Engineer: What is the target?

Analyst: It is a MerR-family transcriptional regulator from Pseudomonadota, possibly just one domain of the protein.

Engineer: Our starting binder is an 82-residue minibinder.

Target: MESHLTIDDVAKRTGLTAHTLRYYERVGLIAPIGRASGGQRRYVASDMAWIEFLLRLRTTHMPIGKMQAFAKLRGVGDATVPDRRRMLEEHLTEVLSEIELMRRSADALQAKIEYYRSVEQSLASNSLSDEGHADEHRKPIRARTRQTA

Starting binder: NKKEIRKTIKKLRKLARQIRKAIRKRRKALKKLAKLLKSGKASKEEIEETINRIQDLAIYIDWTVDDYEHAYTKLILLLAFQ

Predicted complex (target, then binder):
Amino acid sequence: MESHLTIDDVAKRTGLTAHTLRYYERVGLIAPIGRASGGQRRYVASDMAWIEFLLRLRTTHMPIGKMQAFAKLRGVGDATVPDRRRMLEEHLTEVLSEIELMRRSADALQAKIEYYRSVEQSLASNSLSDEGHADEHRKPIRARTRQTA
Amino acid sequence: NKKEIRKTIKKLRKLARQIRKAIRKRRKALKKLAKLLKSGKASKEEIEETINRIQDLAIYIDWTVDDYEHAYTKLILLLAFQ
């Protein structure tokens, strides 16, 4: 557990820039980072775990102001655990709502795909009817009424 | 679904205000930097602090624009299901 990371190490691991990491510190998203004797930042395992959690909040589009409020509460200590839990529950509700919206979008795409398959069968039947004057006896014809507005 | 559309429009308006405010603040900081550099008397520390503030505002603006684009995409999807 001796692995101390430089700001460049953390940047590589997280995909953030060193400037963005310093910004996180300046705006209170992470607590002040300890310094080595040479003055360079030294990140520890708990700092990494916290930064990775912040990135999950960011990826799910928690507003920066709420992320700052959450980080401030964390800095107060265990007395704020109920408040932090409520913040995460509220955010999760929003995330689940967005997942459901995307699922509904996927359903609409599925329905459009099935409609286009029926149109393709109609077009194939019309094409086979034009060529079927030649010699085809088997005609898997499928006629469809209009389903598109 | 109309309730969610209204909430999303309200969120877009709030984000737009935050972006405009941050752009104004960044423009002010750029003007301050120009004055500091022209004077030739400003400390290295004061110049560095002003540069850091300009960069921090750029990060905040980029972050907030990304959130705006996300909310806008959500609005388009919600309207598609009306």

Where is the site?

Analyst: The binder's second helix runs from target H19, Y23 and R26, past R58 and the loop at H61, to the helix bearing E94, E98 and L101. All structures and binding outcomes here are computational predictions, not measured results.

Engineer: How does the binder fare with I59->R + W63->Y?

Analyst: It ranks worse than the start. R59 keeps target Y23 but loses H19 and T20. Y63 gains a hydrogen bond to target Y24 but gives up L29 and M67, suggesting that the smaller ring fills this largely hydrophobic pocket less well.

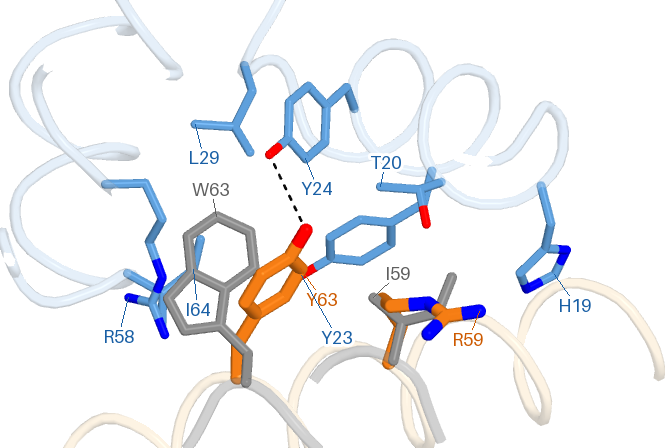
W63->Y and I59->R near target H19, Y23, Y24 and L29, with old side chains gray, new ones orange and target residues blue. These views use one predicted model apiece and draw its polar contacts as dashes; a bond that most other predictions lack is treated as absent in the text.

Engineer: What about W63->D + H70->M + L77->W + F81->Q?

Analyst: That is a far poorer predicted binder. No reliable pose emerges, so the new contacts are unknown. Putting a charge in the tryptophan's pocket is a plausible cause.

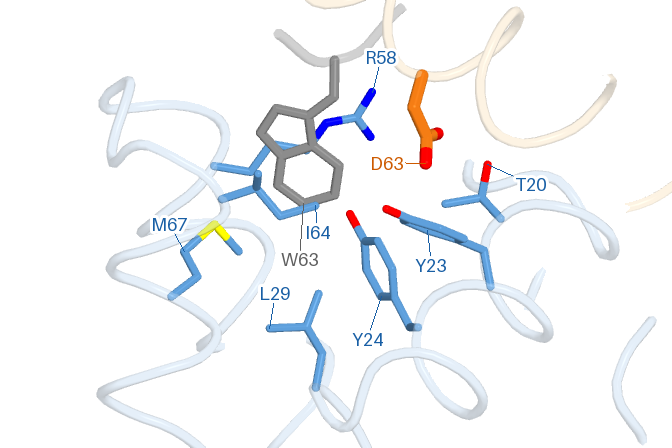
W63->D with target Y23, Y24, L29, R58 and I64.

Engineer: And D56->P + I59->M + W63->R + L77->H?

Analyst: The calculation strongly disfavors it, and cannot place it confidently. Proline may disrupt the helix and cannot replace D56's salt bridge to target R26, while arginine would sit beside target R58.

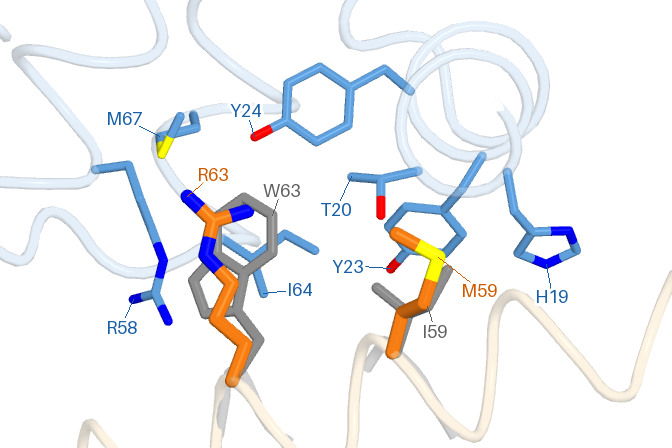
W63->R and I59->M, overlaid on the earlier design's pose, near target Y23, R58 and I64.

Engineer: What does N52->D + T64->L do?

Analyst: This variant ranks better and becomes the current lead. Binder residue 52 leaves target R26 and only grazes H19, while binder residue 64 has no stable contact before or after. Leucine may stabilize the helix, but the contacts don't explain the gain.

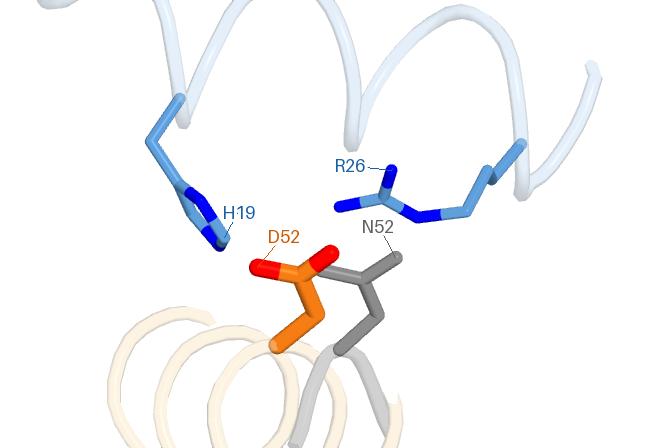
N52->D with target H19 and R26.

Engineer: Suppose we add K31->R + Q55->K + K74->I + L77->M.

Analyst: They are predicted to improve binding, and all carry forward. Binder residue 74 trades salt bridges with target E94 and E98 for packing against E98 and L101, and M77 reaches M102 as well as L101. K55 rests on target H19 without the old hydrogen bond, and R31 makes no lasting contact. Broader hydrophobic coverage may help, though no substitution is isolated.

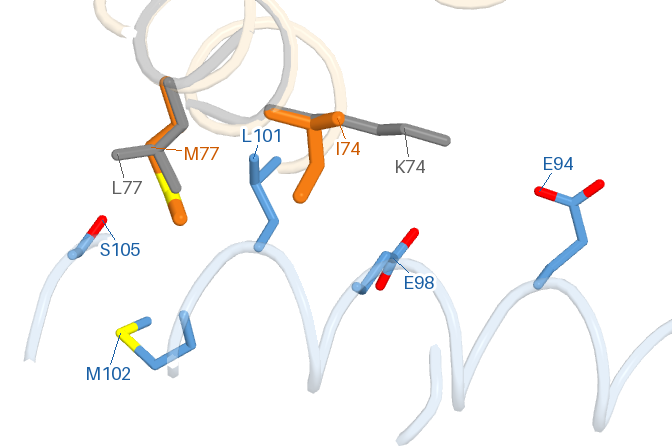
K74->I and L77->M beside target E94, E98, L101 and M102.

Engineer: How about I74->K + F81->L?

Analyst: It ranks about level with the current lead, which stays. K74 exchanges packing for a salt bridge to target E94, and L81 keeps R104 while losing L101 and S105. Charge pairing may offset the lost packing.

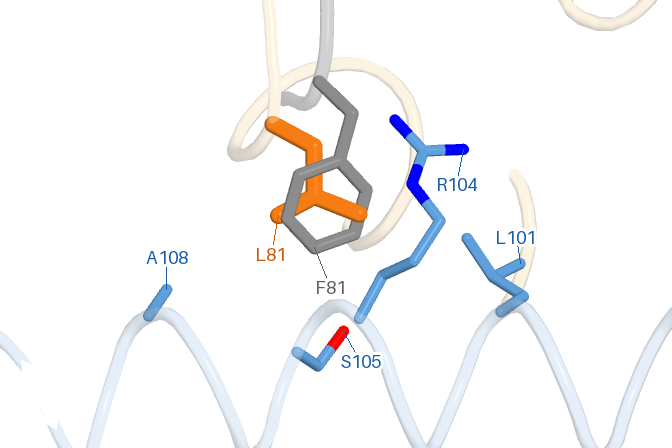
F81->L with target L101, R104, S105 and A108.

Engineer: What happens with D56->Y + Y60->M + W63->Y + I74->R?

Analyst: The set is computed to be unfavorable. Y56 loses the salt bridge to target R26 and the hydrogen bond to H19, and Y63 again misses L29 and M67. M60 shifts from target I64 to Y23. R74's new hydrogen bond to target S97 apparently cannot compensate.

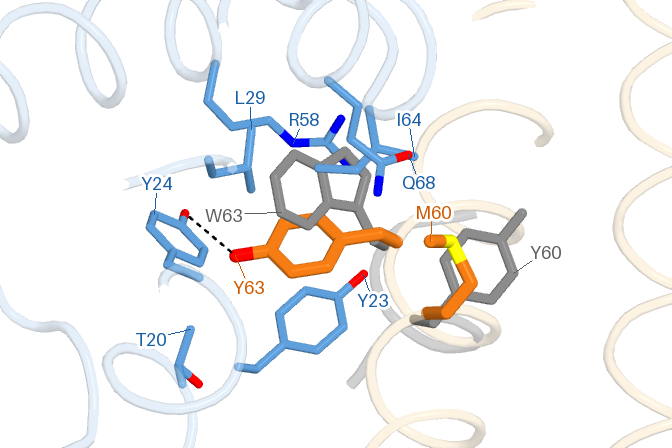
W63->Y and Y60->M among target Y23, Y24, L29 and I64.

Engineer: And K10->R + D52->N + D67->N + M77->L?

Analyst: The ranking is essentially unchanged, so none is kept. N67 only brushes the target loop, and both salt bridges to target R58, from binder positions 66 and 67, disappear. N52 loosens on target H19, L77 loses M102, and R10 has no stable contact. Those bridges seem dispensable here.

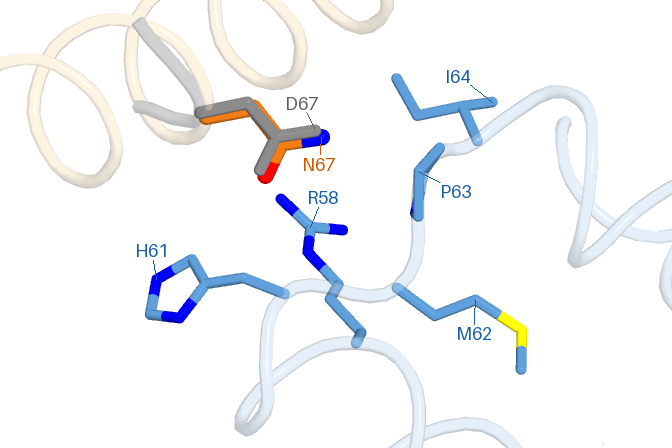
D67->N beside target R58, H61, M62, P63 and I64.

Engineer: What of D56->M + H70->V + L78->I + F81->H?

Analyst: It ranks far worse, with no trustworthy pose. Methionine and valine cannot reproduce the polar bonds of D56 to target R26 and H70 to E98. Valine and isoleucine also suit helices less well, but the cause is uncertain.

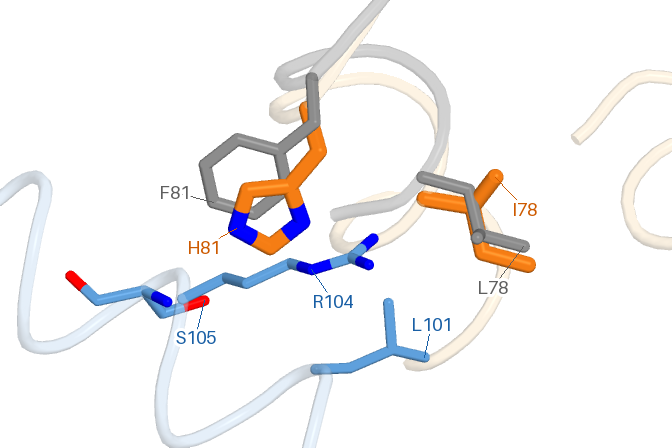
F81->H and L78->I near target L101, R104 and S105.

Engineer: How does T8->I + R26->Y + D67->N + I74->K fare?

Analyst: It is predicted to impair binding severely. The salt bridges to target R58 vanish again, while K74 pairs with E94 and keeps its packing. N67 and K74 each appear in a neutral variant, so suspicion falls on their combination or on binder positions 8 and 26. Neither position makes steady target contact, so the interface leaves the drop unexplained.

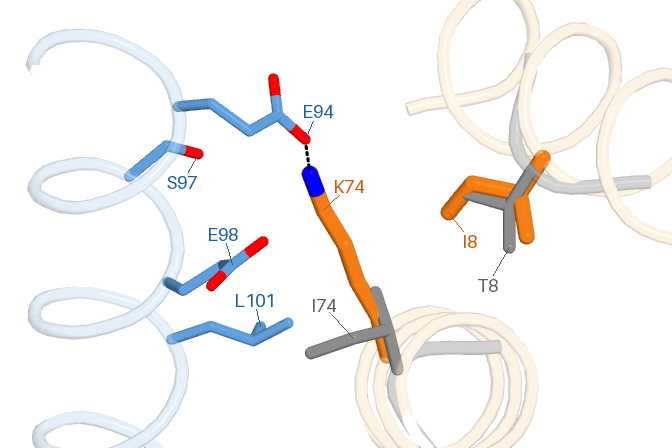
I74->K and T8->I, with target E94, S97, E98 and L101.

Engineer: What about K7->E + I59->L + W63->M + D67->W?

Analyst: This is a poorer predicted binder. E7 loses the salt bridge to target E94, and M63 retains only R58 and I64, probably underfilling the pocket. L59 preserves isoleucine's contacts, while W67 swaps the R58 bridge for packing along the target loop.

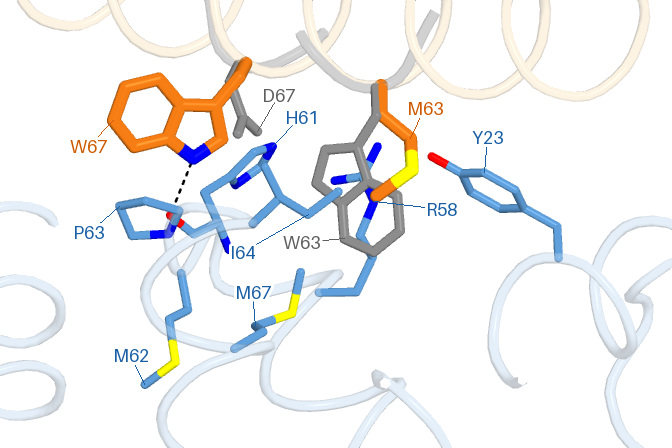
W63->M and D67->W near target R58, H61, M62, P63 and I64.

Engineer: And W63->F + D66->E + I74->K + F81->D?

Analyst: The calculation disfavors it. F63, like tyrosine, reaches target Y23 but not L29 or M67, again suggesting that ring size matters. E66 keeps the bridge to target R58, and K74 and D81 form bridges to E94 and R104, seemingly too little to offset lost packing.

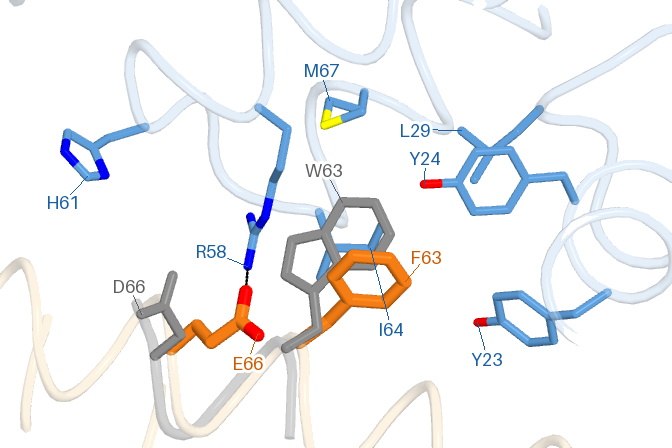
W63->F and D66->E with target Y23, Y24, L29, R58 and M67.

Engineer: What does D56->E + L78->N give?

Analyst: It ranks worse. E56 still pairs with target R26 but loses the hydrogen bond to H19, and binder D52 and I59 lose H19 and T20, respectively. N78 still touches target L101, a poor partner for a polar amide. Either substitution could be responsible.

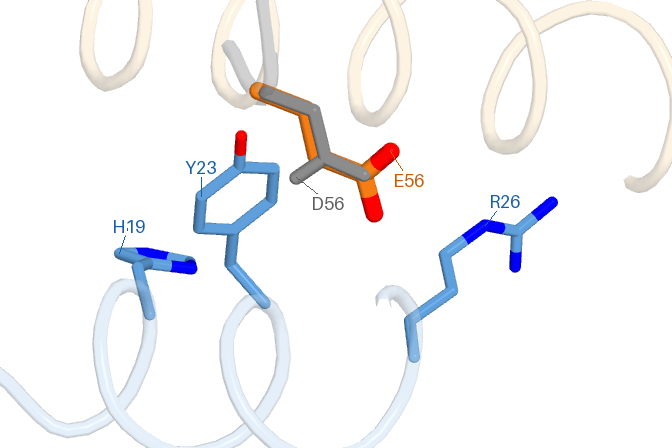
D56->E with target H19, Y23 and R26.

Engineer: How about Y60->F + D66->S?

Analyst: It is computed to be roughly neutral, and the current lead stands. F60 lies against target I64 as tyrosine does, so the hydroxyl looks unnecessary. S66 gives up the bridge to target R58 and just skims H61, at no evident cost.

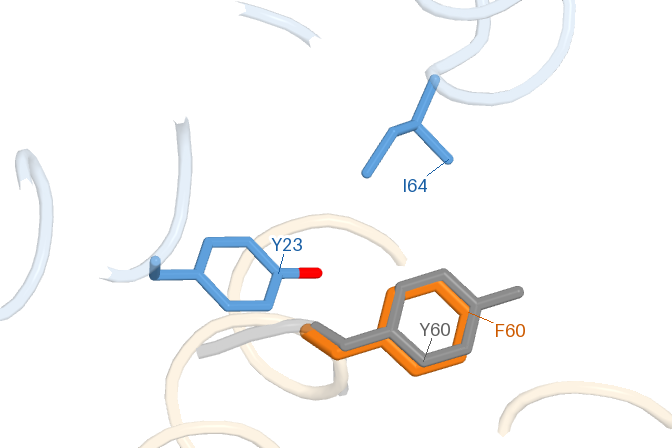
Y60->F with target Y23 and I64.

Engineer: And D52->Q + I59->W + V65->I + F81->A?

Analyst: That variant ranks far worse. A81 loses steady contact with target L101, R104 and S105. W59 loses target T20, Q52 moves from H19 to R26, and binder K55 and D56 lose their links to H19. I65, like valine, makes no lasting contact. Crowding at one end and lost packing at the other may both contribute.

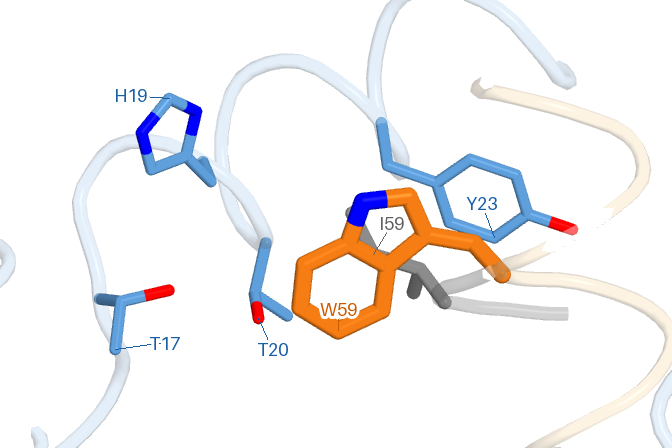
I59->W with target T17, H19, T20 and Y23.

Engineer: What about E4->A + I51->T + I76->Q + F81->L?

Analyst: The calculation favors it, making it the current lead. L81 keeps only target R104, and the other three positions have no stable contact before or after, so contacts don't account for the gain. Removing possibly exposed isoleucines may help, as may losing E4, which sits near target E94 in some models.

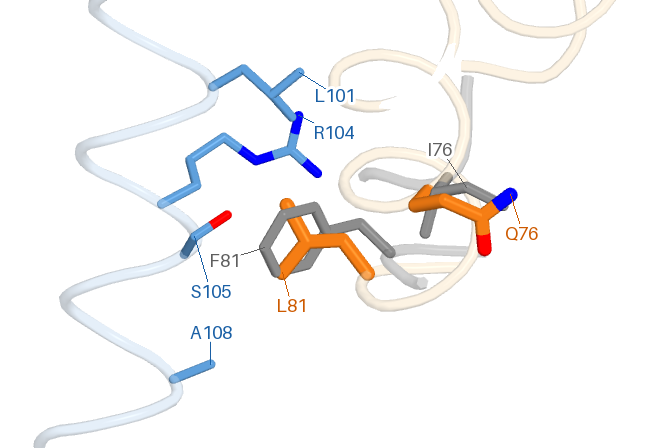
F81->L and I76->Q, with target L101, R104, S105 and A108.

Engineer: Which design is best overall?

Analyst: That one, which ranks far better than the start and has a confident predicted interface. It carries E4->A + K31->R + I51->T + N52->D + Q55->K + T64->L + K74->I + I76->Q + L77->M + F81->L.

Final binder: NKKAIRKTIKKLRKLARQIRKAIRKRRKALRKLAKLLKSGKASKEEIEETTDRIKDLAIYIDWLVDDYEHAYTILQMLLALQ

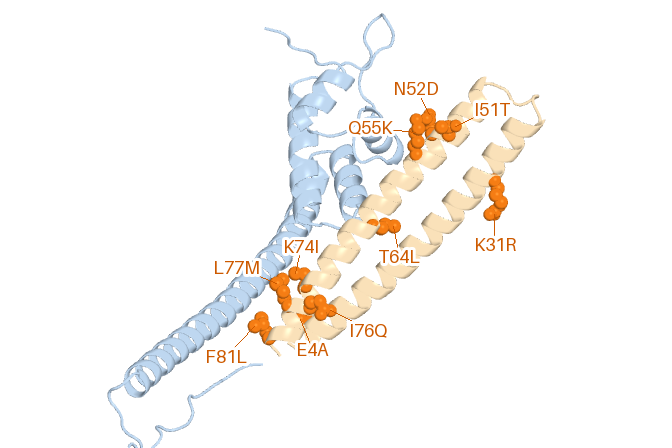
The final complex, with the target pale blue, the binder pale orange and side chains that differ from the start as orange spheres.

Engineer: What does this target want from a binder?

Analyst: The predictions favor tryptophan at binder position 63, filling the pocket of target Y24, L29, R58, I64 and M67. Nearby they favor a short acid at 56 for target H19 and R26, isoleucine at 59 for H19, T20 and Y23, and an aromatic ring at 60 for I64. Further along, they favor histidine at 70 for target H61 and E98, hydrophobic side chains at 74, 77 and 78 around L101, and leucine or phenylalanine at 81 against R104. Lysine at 74 can be tolerated, as can losing the salt bridges to target R58.

Since substitutions come in groups, individual blame is inferred. Still, the predictions argue against smaller or charged residues at 63, bulky ones at 59, replacing D56 or H70, polar side chains at 78, and polar or tiny ones at 81.